# A nanobody against a Francisella ABM domain protein

A lysine on one of the target's helices is the hub of this site, with nanobody side chains gathered around both its hydrocarbon stem and its charged tip. The target is an ABM domain-containing protein from Francisella, possibly just one domain of it. All structures and binding outcomes here are computed, and none has been checked by experiment.

Target: MSEKIIVFVRLDSKNGRNSELYELAKKLIEPINSELGCIHYELGCNKDGTVFEVITFTDENSHKVHMDSKHVQNFLAEIKDLDVEIEIEKFKACT

Starting nanobody: QVQLQESGGGLVQPGGSLRLSCAASGSIFRIFIYGWYRQDPGKGRELVALILAIGETKYAGSVKGRFTISRDNAKNTVYLEMSSLKPEDTAVYYCNALVLLPGGIIREFWGQGTQVTVSS

A model of the two together, with the target as the first chain:
Amino acid sequence: MSEKIIVFVRLDSKNGRNSELYELAKKLIEPINSELGCIHYELGCNKDGTVFEVITFTDENSHKVHMDSKHVQNFLAEIKDLDVEIEIEKFKACT
Amino acid sequence: QVQLQESGGGLVQPGGSLRLSCAASGSIFRIFIYGWYRQDPGKGRELVALILAIGETKYAGSVKGRFTISRDNAKNTVYLEMSSLKPEDTAVYYCNALVLLPGGIIREFWGQGTQVTVSS
Repeated sequence: MSEKIIVFVRLDSKNGRNSELYELAKKLIEPINSELGCIHYELGCNKDGTVFEVITFTDENSHKVHMDSKHVQNFLAEIKDLDVEIEIEKFKACT
Repeated sequence: QVQLQESGGGLVQPGGSLRLSCAASGSIFRIFIYGWYRQDPGKGRELVALILAIGETKYAGSVKGRFTISRDNAKNTVYLEMSSLKPEDTAVYYCNALVLLPGGIIREFWGQGTQVTVSS
């Protein structure tokens, strides 16, 4: 039985352009929610502008498909000028 | 840590060709994007080409049709085939990679650069 995968992502523009980063990340909401293996997607930010994502996938393979998707790859290309550090933490759901 | 090492630069006449290579080494889980940038002294770096893990490419308008970026994922190596070279292509060329590290950090790395000089 495949276990759900919960992914927490922290994104921070080291050159102070988190507002632009957030606007670009908003473009991901619809494509990510359209992924067959995506159960839930939340995008937010804290008061310092650091961007956070929480994504729940049906299984590990669905997370890999997400990482290989065109919309994720294009997002990574679009943010290159924003000097973004991205930290990903992956969890299996506790039952 | 990740290191990028460029090679293949040099002196070439206008209209000539060069092939740049860049090998990535170190603790690498995956490379999402390779890029080539170039820089004249005293100026900022400008994007030349990008190649995504899915194979899609993007080029600066000034090099489109003359330069080709490619990658060999088995060797963690990116290439830039440069043809129809012009004096304005003279620059230090830098390799760039967006890398997924073990432990879940995605970070950008740069090479030390290789000189390309186009002069008669």

Numbering is sequential along each chain and follows no antibody scheme. The hub is the target's Lys80, part of a helical surface beginning at Met67, beside a strand running from Val84 to Ile88. Each round edits the incumbent, the best design so far, and is compared with it.

## The helical face and its neighbors

Round 1 puts leucine in place of the nanobody's Ile54, and predicted affinity decreases. The CDR2 isoleucine rests against the target's Lys70 and Gln73, whereas the variant cannot be placed with confidence. Since the two side chains are isomers, shape probably matters here as well as hydrophobicity.

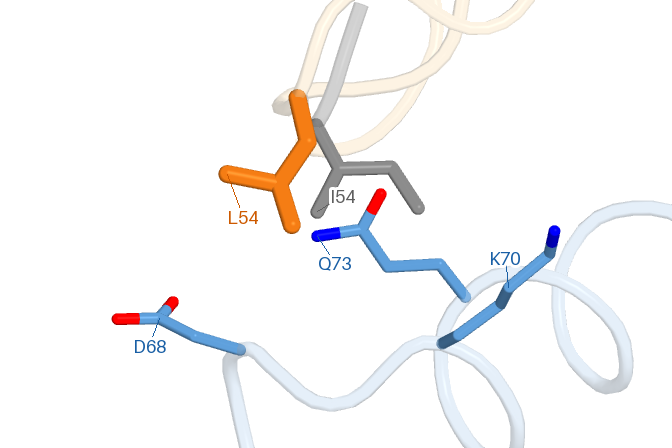
Leucine (orange) in place of Ile54 (gray), with the target's Asp68, Lys70 and Gln73 in blue. In every panel, a dashed line is a polar contact in that particular model; the description keeps to bonds found in a majority of the models.

With leucine in place of Arg30 and valine in place of Arg107, round 2 sees predicted affinity fall sharply. Arg30 in CDR1 forms a salt bridge with the target's Asp68, and Arg107 in CDR3 forms one with its Glu85. The variant has no reliable pose. Losing these charge pairs is a plausible cause, though their shares cannot be separated.

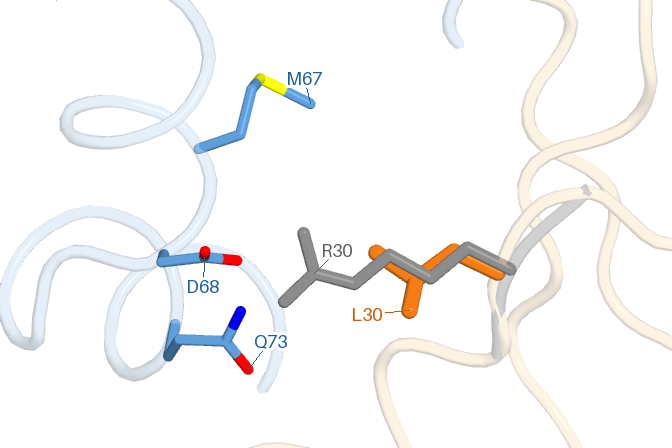
Leucine in place of Arg30, laid onto the earlier design's pose, near the target's Met67, Asp68 and Gln73.

Round 3 tries leucine in place of Ile33 and phenylalanine in place of Ile105, and predicted binding is reduced. Ile33 in CDR1 lies against the target's Leu76, Ala77 and Lys80, while Ile105 in CDR3 only grazes its Ile86 and Glu87. The variant's position is uncertain, and either edit could be responsible.

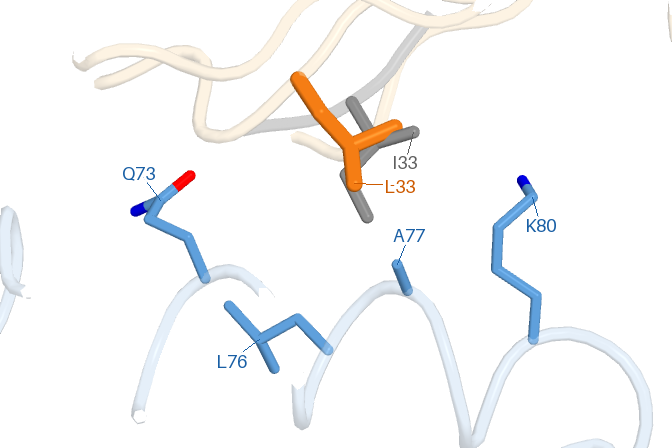
Leucine in place of Ile33, with the target's Gln73, Leu76, Ala77 and Lys80.

Leucine in place of Phe32 and valine in place of Gly104, in round 4, are computed to be unfavorable. The CDR1 ring covers the target's Met67 and Leu76, and the CDR3 glycine makes a backbone hydrogen bond with its Ile88. No dependable pose emerges. Leucine may cover less surface, or valine may strain a backbone suited to glycine.

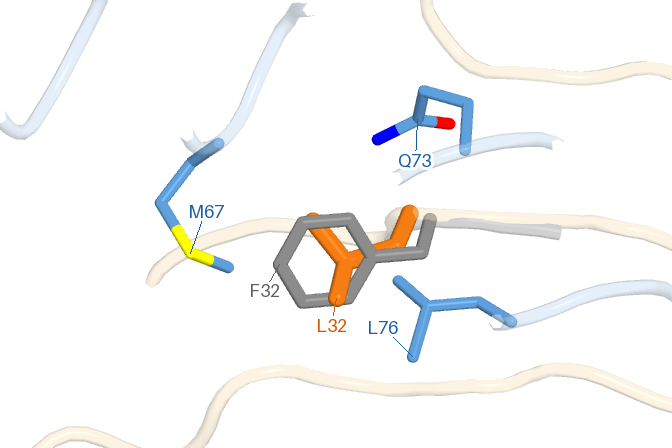
Leucine in place of Phe32, with the target's Met67, Gln73 and Leu76.

## Where helix meets strand

Round 5 places methionine in place of Ile106, and predicted affinity increases. The isoleucine contacts the target's Ile86 and Ile88. Methionine keeps the packing and backbone hydrogen bond with Ile86 but trades Ile88 for Leu76. Its longer, flexible side chain appears to bridge strand and helix, and this variant becomes the incumbent.

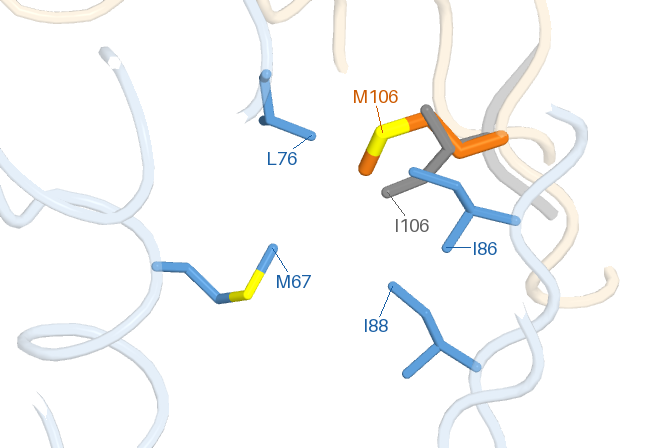
Methionine in place of Ile106, with the target's Met67, Leu76, Ile86 and Ile88.

In round 6, with tyrosine in place of Phe32 and threonine in place of Ile105, predicted binding is improved. Tyrosine preserves the ring's contact with the target's Met67 and Leu76. Threonine lies against its Glu85 and Glu87, as Ile105 does in the incumbent, and adds a hydrogen bond to Glu87. A hydroxyl suits this acidic surface, but neither edit is tested alone. Both are carried forward.

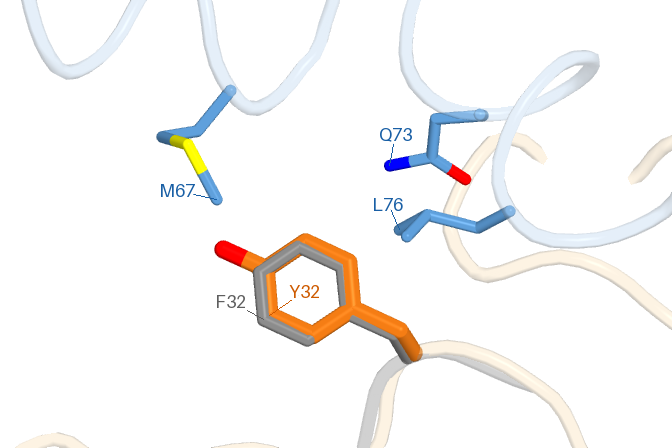
Tyrosine in place of Phe32, with the target's Met67, Gln73 and Leu76.

Proline in place of Leu100 makes the round 7 variant much less likely to bind, by the model. This CDR3 leucine only brushes the target's Ile88, too little to explain the loss of a credible pose. The position may help shape the loop, which proline's constrained backbone could distort.

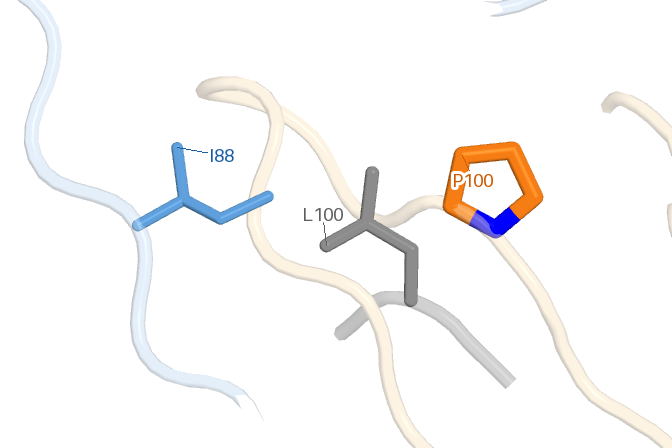
Proline in place of Leu100, near the target's Ile88.

## Around Gln73 and Lys80

Round 8 combines tryptophan in place of Ile33 with asparagine in place of Ile54, and predicted affinity drops steeply. In the incumbent, Ile33 meets the target's Leu76, Ala77 and Lys80, while Ile54 lies on its Lys70 and Gln73, with a backbone hydrogen bond to the latter. The variant's pose is unresolved. Tryptophan may crowd the helix, and asparagine offers little nonpolar surface.

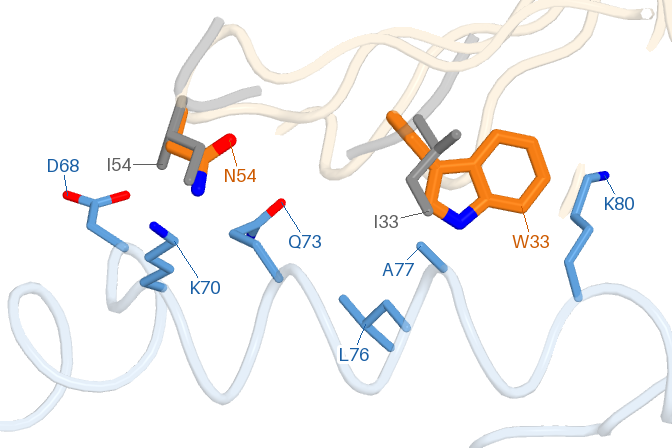
Tryptophan in place of Ile33 and asparagine in place of Ile54, with the target's Lys70, Gln73, Leu76, Ala77 and Lys80.

Arginine in place of Leu52 and phenylalanine in place of Leu98, in round 9, are computed to be highly unfavorable. Leu52 in CDR2 contacts the target's Gln73, and Leu98 in CDR3 its Leu76. Both replacements are bulkier, so crowding is possible, but without a trustworthy pose the cause stays open.

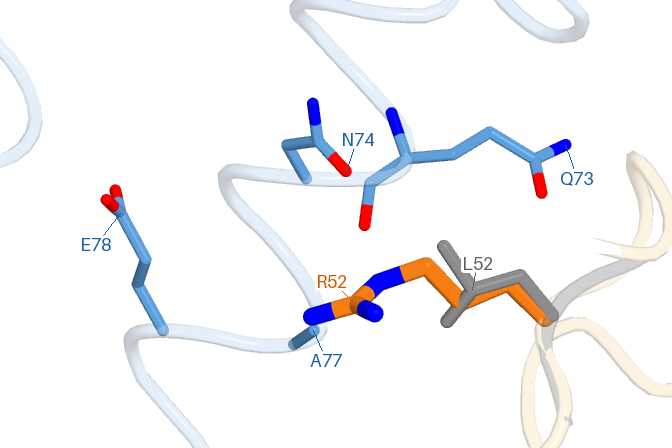
Arginine in place of Leu52, laid onto the earlier design's pose, near the target's Gln73, Asn74, Ala77 and Glu78.

Round 10 introduces glutamine in place of Glu108, and predicted affinity rises greatly. The CDR3 glutamate forms a salt bridge with the target's Lys80 but also sits near its negatively charged Asp83. Glutamine hydrogen-bonds to both the side chain and the backbone of Lys80. A neutral amide can donate as well as accept hydrogen bonds, and it presumably relieves the repulsion, so a salt bridge can be worth giving up. The edit joins the incumbent.

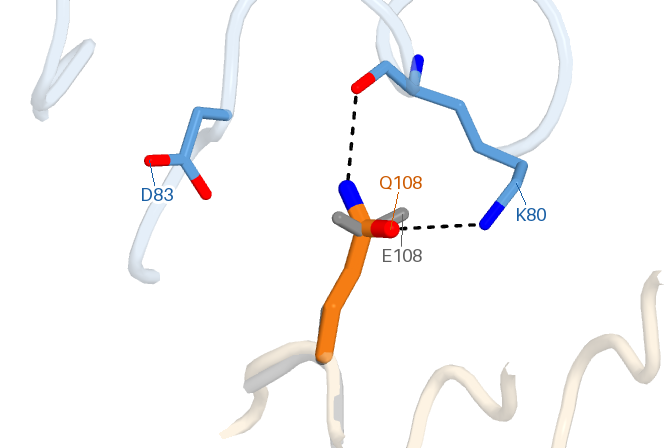
Glutamine in place of Glu108, with the target's Lys80 and Asp83.

With leucine in place of Ala53 and tyrosine in place of Gln108, round 11 leaves predicted binding greatly reduced. Position 53 in CDR2 retains its backbone hydrogen bond to the target's Gln73. Tyrosine leans on Lys80 and hydrogen-bonds to the backbone of Leu76, giving up glutamine's bonds to the lysine. The nanobody's Ile33 and Leu50 also lose contact with Lys80. The ring may disrupt this cluster, although leucine could contribute.

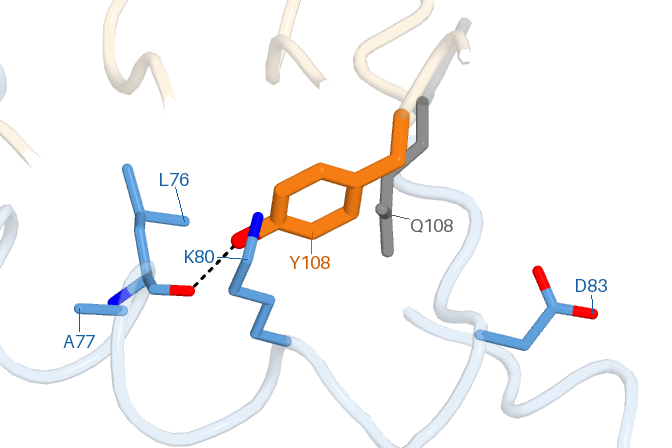
Tyrosine in place of Gln108, with the target's Leu76, Ala77, Lys80 and Asp83.

Round 12 uses aspartate in place of Leu98 and alanine in place of Val99, and predicted binding is essentially unchanged. Position 98 exchanges packing on the target's Leu76 for a salt bridge with its Lys80, while position 99 makes no lasting contact either way. One interaction may offset the other. The incumbent stands.

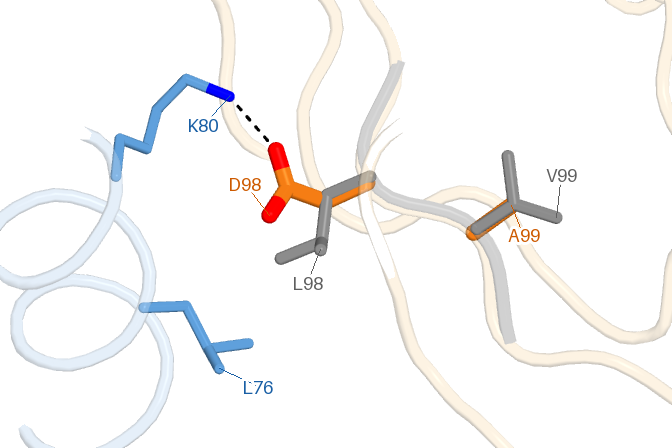
Aspartate in place of Leu98 and alanine in place of Val99, with the target's Leu76 and Lys80.

## The rim and the CDR3 loop

Glutamine in place of Lys58, in round 13, leaves predicted affinity about level. The CDR2 lysine has no persistent target contact, and glutamine merely skims the target's Ala77, as expected of a peripheral position. The edit is not kept.

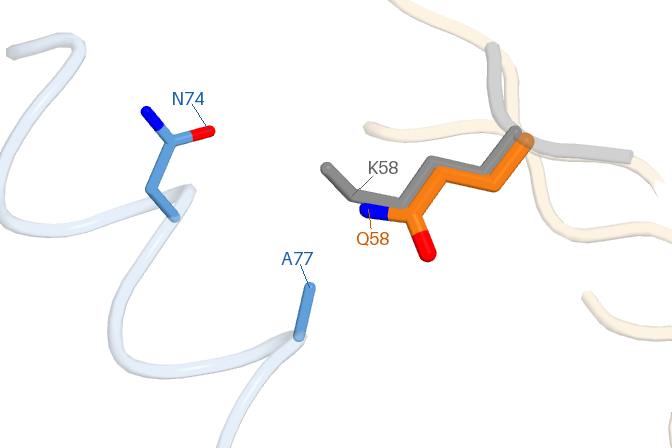
Glutamine in place of Lys58, near the target's Asn74 and Ala77.

Round 14 pairs isoleucine in place of Arg30 with glycine in place of Leu98, and predicted affinity decreases markedly. The salt bridge to the target's Asp68 is no longer possible, and glycine offers nothing to replace the packing on its Leu76. No convincing pose remains. The result echoes round 2, although the loss of Arg30 is again not isolated.

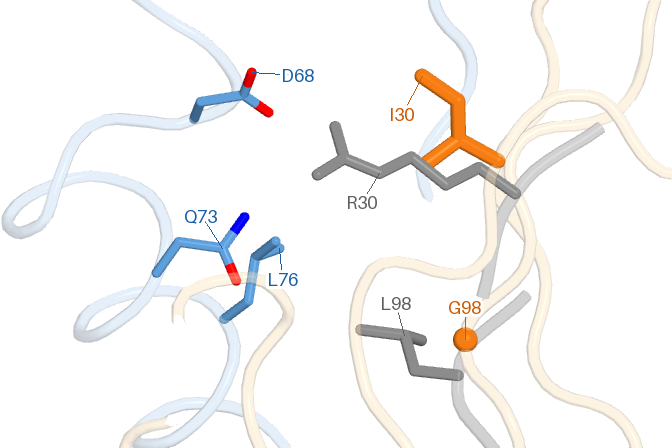
Isoleucine in place of Arg30 and glycine in place of Leu98, with the target's Asp68, Gln73 and Leu76.

With glutamine in place of Lys58 and arginine in place of Pro102, the round 15 variant is about as likely to bind as the incumbent, by the model. Glutamine again just reaches the target's Ala77, and position 102 in CDR3 forms no stable contact with either side chain. Neither edit is retained.

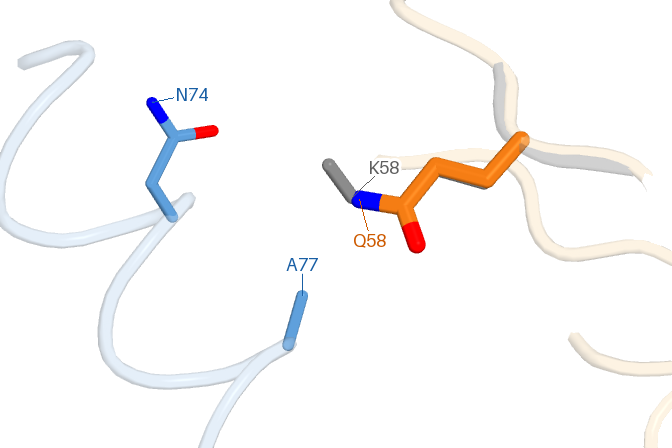
Glutamine in place of Lys58, with the target's Asn74 and Ala77.

Round 16 puts isoleucine in place of Met106, and predicted affinity falls. The side chain regains the target's Ile88 and keeps Ile86 but lets go of Leu76. The nanobody's Thr105 also loses its packing and hydrogen bond with Glu87. This reversal supports round 5 and suggests that methionine helps position its neighbor.

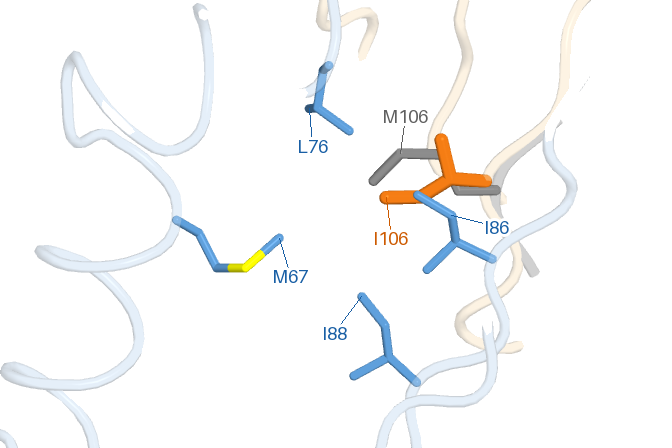
Isoleucine in place of Met106, with the target's Met67, Leu76, Ile86 and Ile88.

Asparagine in place of Leu100, in round 17, is computed to be unfavorable. The light touch on the target's Ile88 disappears, as do the contacts of the nanobody's Thr105 with Glu87. Together with round 7, this suggests that the leucine supports the loop's fit against the strand.

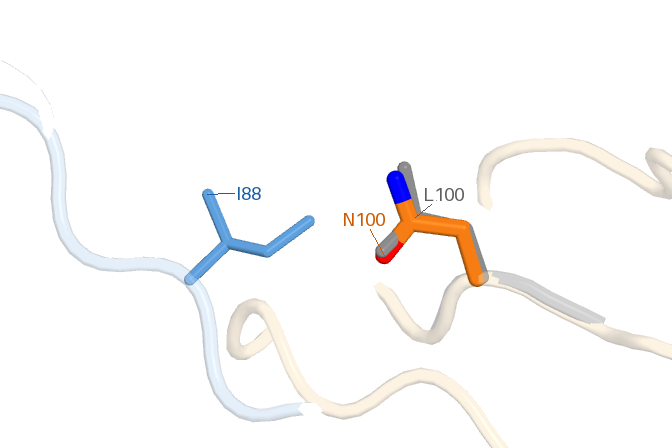
Asparagine in place of Leu100, near the target's Ile88.

## What the target asks of a binder

The best design comes from round 10 and carries Tyr32, Thr105, Met106 and Gln108. Its interface is modelled with confidence, and its predicted binding is greatly improved over the start.

Final nanobody: QVQLQESGGGLVQPGGSLRLSCAASGSIFRIYIYGWYRQDPGKGRELVALILAIGETKYAGSVKGRFTISRDNAKNTVYLEMSSLKPEDTAVYYCNALVLLPGGTMRQFWGQGTQVTVSS

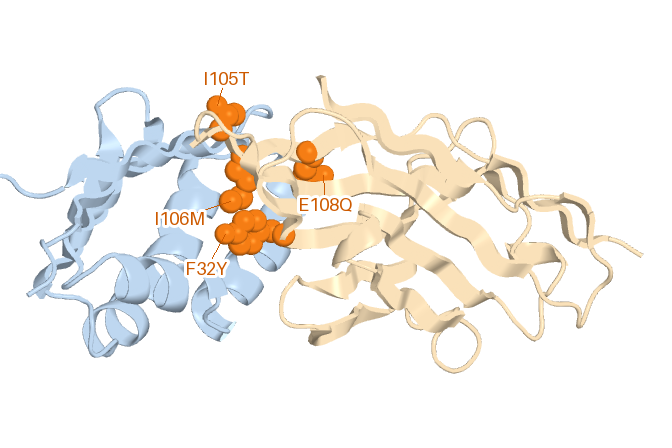
The final complex, with the target pale blue, the nanobody pale orange and the side chains that differ from the start as orange spheres.

At the target's Lys80, the predictions favor packing from the nanobody's Ile33, Tyr37 and Leu50, with hydrogen bonds from Asn96 and a neutral amide at 108. The nonpolar patch of Met67, Leu76 and Ile86 suits an aromatic ring at binder position 32 and methionine at 106, with leucine at 98 or, about equally, an aspartate reaching Lys80.

Along the target's strand, they favor backbone pairing through binder positions 104 and 106, probably a small hydroxyl at 105, and a supporting leucine at 100. On the helical side, they favor keeping Arg30 and Glu56 opposite the target's Asp68 and Lys70, and Leu52 and Ile54 against its Gln73. Binder positions 58, 99 and 102 appear tolerant.

The predictions argue against a negative charge at 108, beside the target's Asp83, and against proline or asparagine at 100. Extra bulk at 33, 52, 53, 98 or 108 also looks risky, though that evidence comes only from paired edits.